User: The target is a Planctomycetota toxin of the HicA family, from a type II toxin-antitoxin system, and the binder is a nanobody.

Target sequence: MKEQVSFEEVLELFESHGWKLQKIYESYRVFVKQGELPWLIPVHDKKVDAEYVKKFKEFLEDRGEIQGT

Starting nanobody: QVQLVESGGGVVQPGRSLRLSCAASGSLSGIIVMGWYRQAPGKQRELVASIFDAIDYTNYADSVKGRFTISRDNSKNTMYLQMNSLKPEDTAVYYCYALKLLPLSPNSVLLEMYWGQGTQVTVSS

A model of the two together, with the target as the first chain:
Amino acid sequence: MKEQVSFEEVLELFESHGWKLQKIYESYRVFVKQGELPWLIPVHDKKVDAEYVKKFKEFLEDRGEIQGT
Amino acid sequence: QVQLVESGGGVVQPGRSLRLSCAASGSLSGIIVMGWYRQAPGKQRELVASIFDAIDYTNYADSVKGRFTISRDNSKNTMYLQMNSLKPEDTAVYYCYALKLLPLSPNSVLLEMYWGQGTQVTVSS
């Protein structure tokens, strides 16, 4: 069984790092940031697979935007 | 799968223009974003421009804003990069890329990235 987090929590996470919710595309919330590839986050019943939070935090660590060590 | 072929690169003097083309072929259903990266000698690959038609979104690197314009012709499965007012700093290999959306479940998606082989742009007097 996959863990889920609220979309509101995901939105706060992305926005706190300068990403903007640009538009809804089908079931996806599309987050954009200048100079970056977009992130498409599937949302169902206002929930998001927690793996997306993990992936986004890993992305931020790889770019040095948050401390991963 | 998806094949991307760039064309239109070359050697030009500063202040001139070039137009790059990227022709896509293969299994094209699900391609949502296309764009350009570039890599200058000794530098990391950087995003130049991208287009996500379905949400009317275009994105440009600060260094090219106002000079470069990305567009798509979906009837030809071709993307273009119009490069005006070229500078020596624009010298790089330009790579076309595409993101293909593959839904796995209502809560999960895979984005596959495809790359062209690159085309050289040299801006030199």

How does this design sit on the target?

Advisor: All structures here are computed, and every statement about binding is a prediction from the modelled interface, not a measurement. Numbering is sequential along each chain.

The binder's CDR2 lies across the target's strands. Its Phe52 rests on target Tyr25, Val30 and Leu40, with binder Ala54, Ile55 and Tyr57 alongside. In CDR1, Ile32 meets target Tyr25 and Leu40, and Val33 meets target Pro38. Framework residues contact the target loop from Gln34 to Leu37, while CDR3 reaches target Tyr28, Leu37, Pro42 and Tyr52.

User: What does Asn107His do in the binder's CDR3?

Advisor: Asn107 only grazes target Gln4, Pro42, His44, Lys47, Asp49 and Tyr52. Predicted binding is about the same, so the starting design remains the parent, the design each mutant is built on and compared with. Histidine hydrogen-bonds to target Gln4 and leans on His44, but these contacts bring no clear benefit.

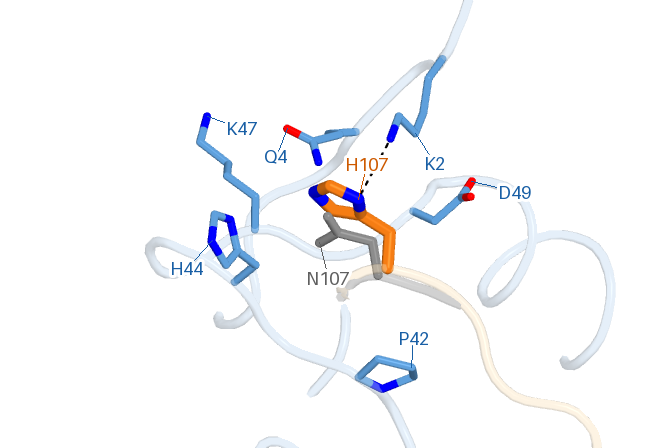
Asn107His near target Gln4, Pro42 and His44, with the old side chain gray, the new one orange and target residues blue. Only one of the repeated predictions is pictured each time, with dashes for its possible hydrogen bonds; a bond that most other predictions lack is treated as absent in the text.

User: And Asn107Ser?

Advisor: This replaces the same loosely engaged asparagine. The modelled interface holds level, and the parent stays. Serine just brushes target Pro42, Asp49 and Tyr52, suggesting that the asparagine contributes little.

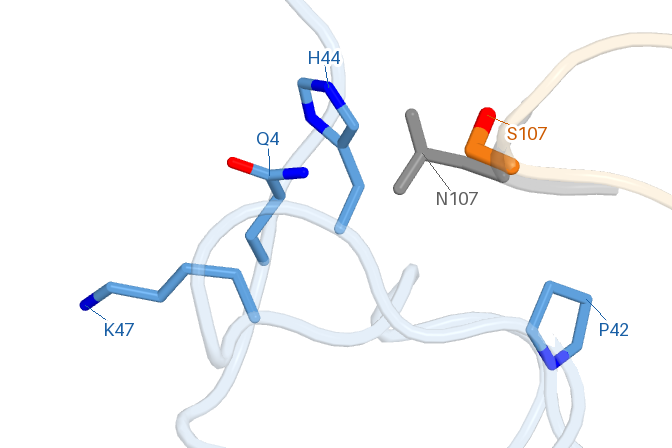
Asn107Ser beside target Gln4, Pro42, His44 and Lys47.

User: What about Ala54Asp in CDR2?

Advisor: The alanine's methyl group sits against target Tyr25. The mutation is predicted to weaken binding greatly, and the mutant has no reliable placement on the target. A larger, charged group may be hard to accommodate against that ring.

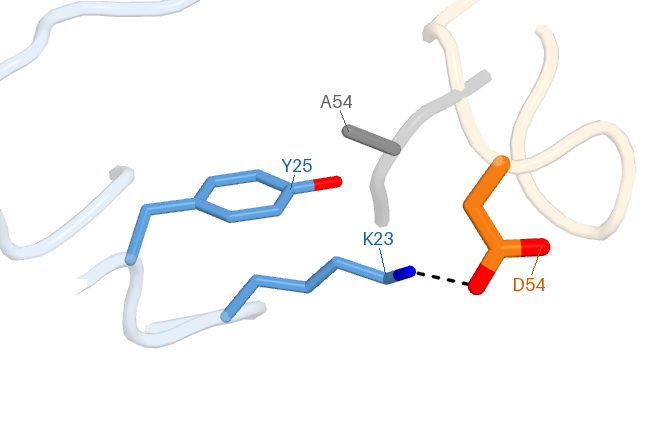
Ala54Asp with target Lys23 and Tyr25.

User: How does Tyr57Met fare?

Advisor: Tyr57, also in CDR2, lies against target Gln22 and Val32. The modelled interface deteriorates sharply, leaving no trustworthy pose to inspect. Methionine is hydrophobic, but its flexible chain probably cannot replace a broad, rigid ring on these strands.

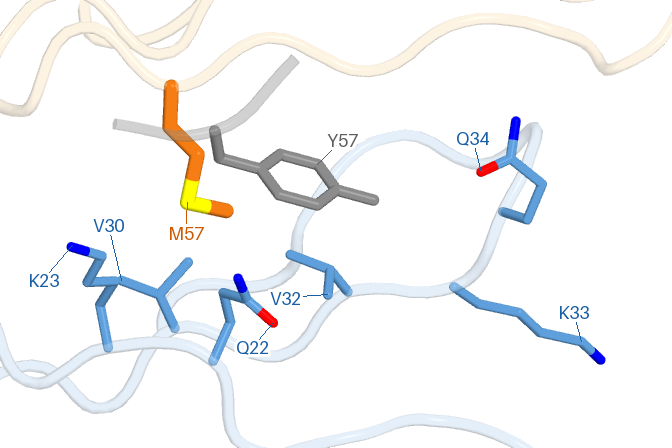
Tyr57Met near target Gln22, Val30 and Val32.

User: What happens with Leu99Asp + Leu101Gln?

Advisor: In CDR3, Leu99 skims target Leu37 and Leu101 rests on target Tyr28. Together the mutations are predicted to weaken binding. The new contacts are uncertain. Polar side chains may suit these hydrophobic neighbours poorly, though the pair does not show which change matters.

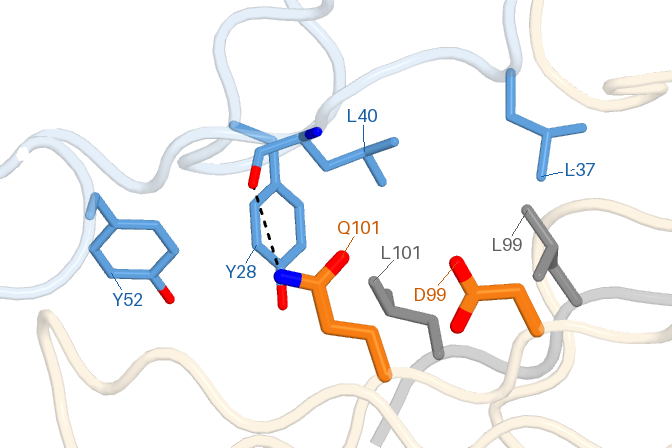
Leu99Asp + Leu101Gln with target Tyr28, Leu37, Leu40 and Tyr52.

User: And Ala54Tyr + Leu101Tyr?

Advisor: Binder Ala54 and Leu101 each touch a target tyrosine, Tyr25 and Tyr28 respectively. Predicted binding is far weaker, and no convincing pose emerges. The added rings may crowd the interface. That would fit a need for a small residue at binder position 54, but neither mutation is isolated here.

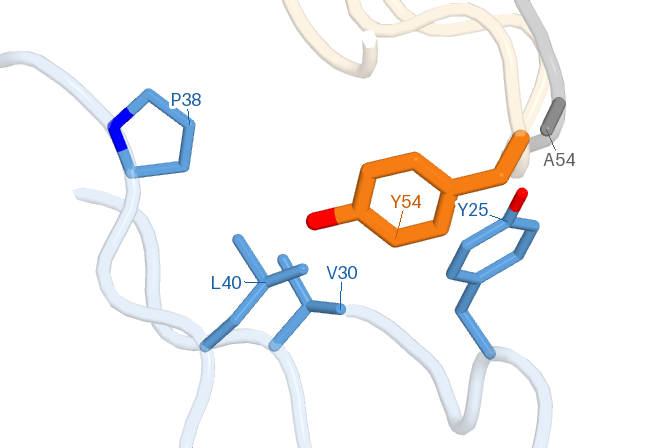
Ala54Tyr, with the mutant laid onto the parent's pose, near target Tyr25, Val30, Pro38 and Leu40.

User: What does Ser108Lys do?

Advisor: Ser108 in CDR3 has only glancing contact with target Pro42 and Tyr52. This mutation is predicted to strengthen binding, and the mutant becomes the parent. Lysine touches the same residues just as lightly, so the contacts do not explain the gain.

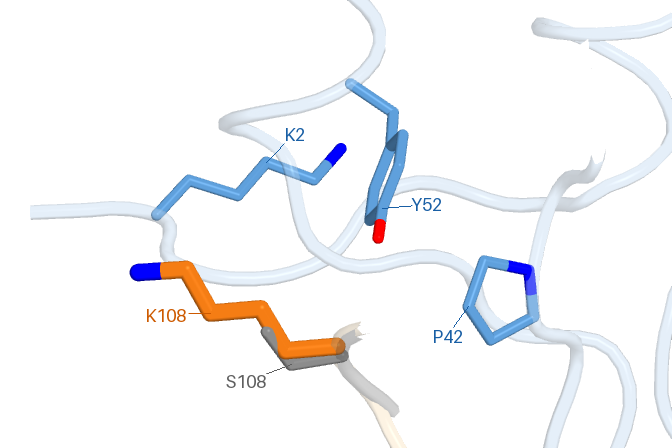
Ser108Lys beside target Lys2, Pro42 and Tyr52.

User: How about Val33Ile + Asn107His?

Advisor: Val33 in CDR1 sits on target Pro38, while binder Asn107 still grazes the patch around target Gln4 and His44. The modelled interface improves, and both mutations are carried forward.

Ile33 keeps the contact with target Pro38. His107 nestles against target Gln4 and His44, hydrogen-bonding to the former and to the backbone of the latter. Elsewhere, binder Ile55 trades target Gln22 for Tyr25, and binder Asp62 gains a hydrogen bond to target Gln34. Since histidine alone is neutral in the starting design, the gain could come from the larger isoleucine or from the combination.

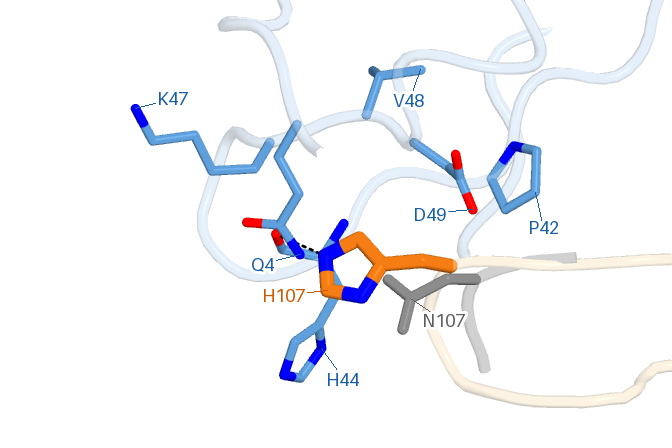
Asn107His among target Gln4, Pro42, His44 and Asp49.

User: What comes of Phe52Leu + Tyr57Leu?

Advisor: Binder Phe52 covers target Tyr25, Val30 and Leu40, and binder Tyr57 covers target Gln22 and Val32. The pair is predicted to weaken binding severely, with no dependable pose. Leucines probably lack the reach and flat surface of the rings, though their separate costs are unknown.

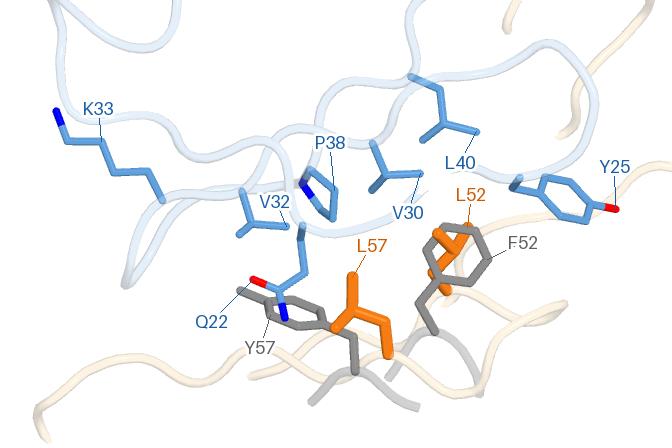
Phe52Leu + Tyr57Leu with target Gln22, Tyr25, Val30, Val32 and Leu40.

User: And Tyr97Val?

Advisor: Tyr97, at the start of CDR3, presses on Leu37 in the target's loop. Predicted binding strengthens, making this mutant the parent. Valine has no lasting target contact, but binder Tyr37 regains its contact with target Leu37, and binder Leu99 now settles against that leucine too. Removing the bulky ring may let these neighbours close in.

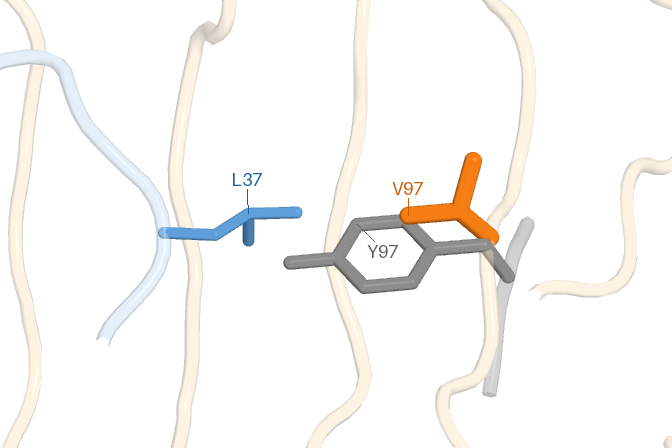
Tyr97Val and target Leu37.

User: What about Asp53Glu + Val109Ile?

Advisor: Asp53 in CDR2 makes no persistent contact. Val109 in CDR3 touches target Tyr28 and Pro42, and its backbone hydrogen-bonds to target Tyr52. Predicted binding hardly changes, so the parent stays. Glu53 remains unengaged, while Ile109 keeps the valine's contacts and adds target Leu40. Binder Tyr57 also reaches target Pro38. These conservative changes seem merely tolerated.

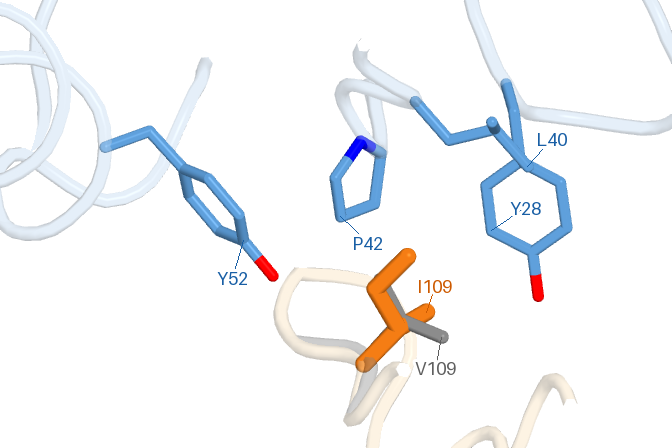
Val109Ile with target Tyr28, Leu40, Pro42 and Tyr52.

User: What does Leu101Gly do?

Advisor: Binder Leu101 lies against the ring of target Tyr28. With glycine, the modelled interface deteriorates. The position loses steady contact, and binder Leu99 comes away from target Leu37. Binder Tyr57 and His107 pick up target Pro38 and Lys47 respectively, apparently without compensating. Lost hydrophobic packing and a looser CDR3 are both plausible causes.

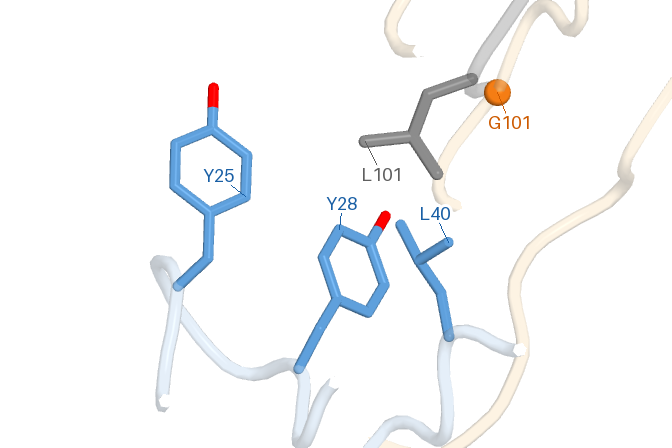
Leu101Gly near target Tyr25, Tyr28 and Leu40.

User: How does Ile55Arg fare?

Advisor: In the parent, this CDR2 isoleucine fits against target Lys23, Tyr25 and Val30. Arginine is predicted to weaken binding. It finds no stable contact, probably because a long, charged side chain is a poor substitute for compact nonpolar packing.

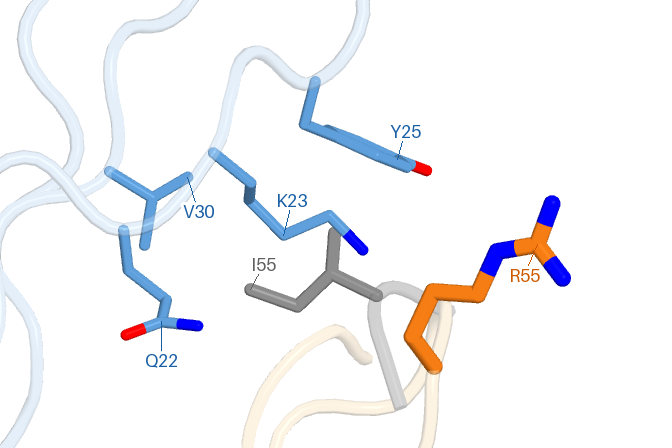
Ile55Arg with target Gln22, Lys23, Tyr25 and Val30.

User: And Tyr57Arg + Leu99Gln?

Advisor: Binder Tyr57 contacts target Gln22 and Val32, and binder Leu99 contacts target Leu37. The modelled interface deteriorates greatly. Arginine keeps only target Val32, and glutamine scarcely reaches target Leu37. Either loss could contribute, although the result agrees with the other mutants lacking the ring at binder position 57.

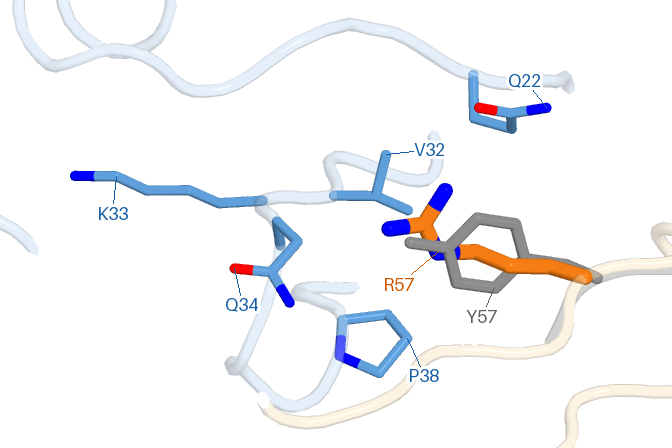
Tyr57Arg near target Gln22, Val32 and Pro38.

User: What happens with Ile55Gln?

Advisor: This again replaces the isoleucine on target Lys23, Tyr25 and Val30. Predicted binding weakens. Glutamine holds no steady contact, binder Ile32 loses target Leu40, and binder Ala54 loses target Tyr25. In exchange, target Lys23 gains packing from binder Phe52 and a salt bridge with binder Asp56, and binder Asn59 meets target Gln34. Glutamine is uncharged, so the problem it shares with arginine is probably lost hydrophobic fit.

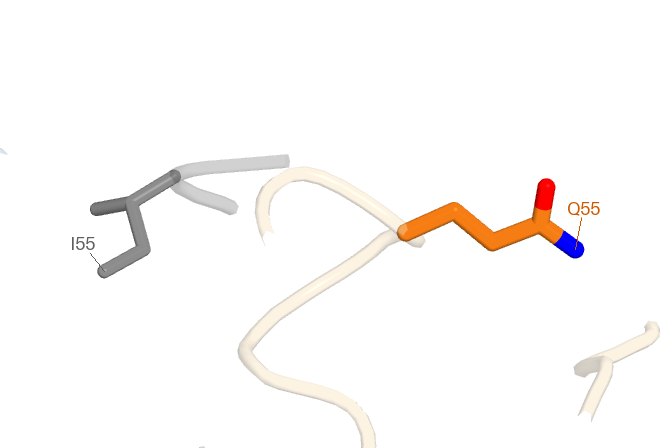
Ile55Gln, with the parent laid onto the mutant's pose and no target residue near enough to draw.

User: What about Val109Ile alone?

Advisor: The valine sits on target Tyr28 and Pro42, with its backbone bonded to Tyr52 in the target's helix. The modelled interface is about as good as before, and the parent is kept. Isoleucine preserves those contacts and adds target Leu40, while binder Lys108 forms a salt bridge with target Asp49. There appears to be room for the extra carbon but little reward.

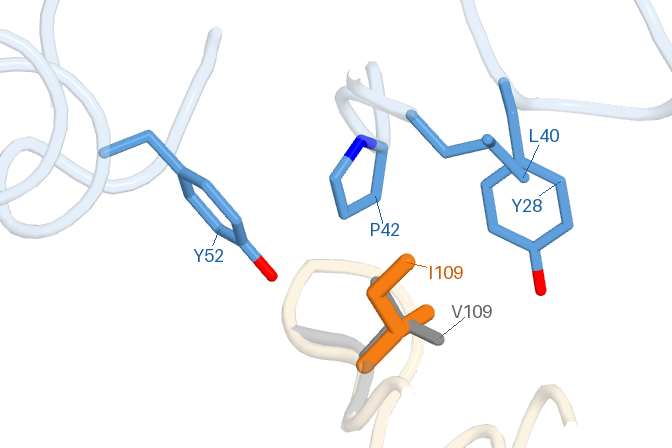
Val109Ile beside target Tyr28, Leu40, Pro42 and Tyr52.

User: And Ile55Val?

Advisor: This shortens the side chain touching target Lys23, Tyr25 and Val30. Predicted binding is essentially unchanged, so the mutation is not carried forward. Valine contacts target Gln22, Lys23 and Tyr25, and its backbone hydrogen-bonds to that Gln22. Binder Asp56 forms a salt bridge with target Lys23, and binder Phe52 and Tyr57 reach target Pro38. Set beside arginine and glutamine, valine suggests that a branched, nonpolar side chain is what matters here.

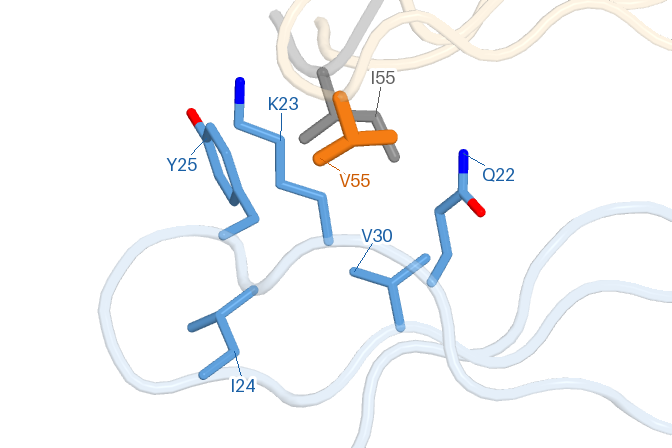
Ile55Val among target Gln22, Lys23, Tyr25 and Val30.

User: What does Phe52Asn do?

Advisor: The binder's phenylalanine spans target Tyr25, Val30 and Leu40. Asparagine is predicted to weaken binding drastically, and the mutant cannot be placed with confidence. A small polar amide probably leaves this hydrophobic patch poorly covered, consistent with the double mutant that has leucine here.

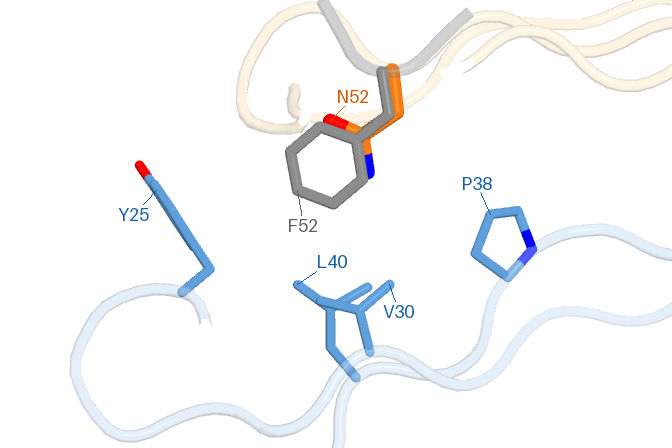
Phe52Asn with target Tyr25, Val30, Pro38 and Leu40.

User: Which design comes out best overall?

Advisor: The one carrying Val33Ile + Tyr97Val + Asn107His + Ser108Lys. Its predicted binding is far stronger than the starting design's, though the interface is modelled with only moderate confidence.

Its sequence is: QVQLVESGGGVVQPGRSLRLSCAASGSLSGIIIMGWYRQAPGKQRELVASIFDAIDYTNYADSVKGRFTISRDNSKNTMYLQMNSLKPEDTAVYYCVALKLLPLSPHKVLLEMYWGQGTQVTVSS

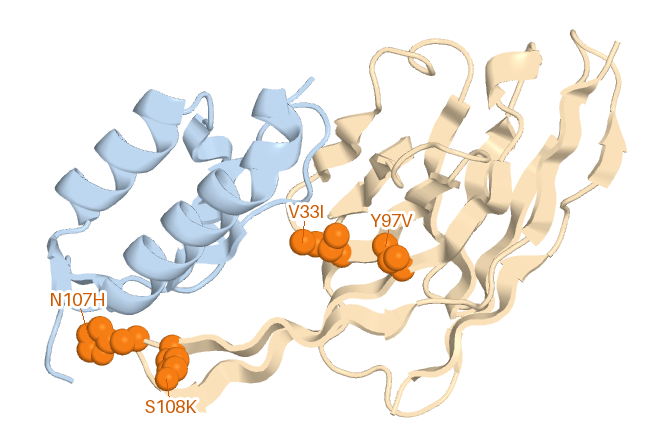
The whole final complex, with the target pale blue, the binder pale orange and side chains that differ from the start as orange spheres.

User: So what does this target want from a binder?

Advisor: The predictions favor close, largely hydrophobic coverage of its strands. In CDR2, that means aromatic Phe52 over target Tyr25, Val30 and Leu40, and aromatic Tyr57 over target Gln22 and Val32. Between them, the binder does best with a small alanine at 54 and isoleucine or valine at 55.

In CDR3, they favor Leu101 on target Tyr28 and valine or isoleucine at 109 on target Tyr28 and Pro42. Valine is preferred to tyrosine at binder position 97, with binder Tyr37 and Leu99 covering target Leu37. Binder Lys108 helps for reasons the contacts leave unclear, while the benefit of binder Ile33 and His107 is seen only as a pair.

The predictions argue against removing the CDR2 rings, putting charge or bulk at binder position 54, making 55 polar, or stripping the side chain from 101. Extra contacts alone are a poor guide, since several mutants gain a hydrogen bond or salt bridge without stronger predicted binding.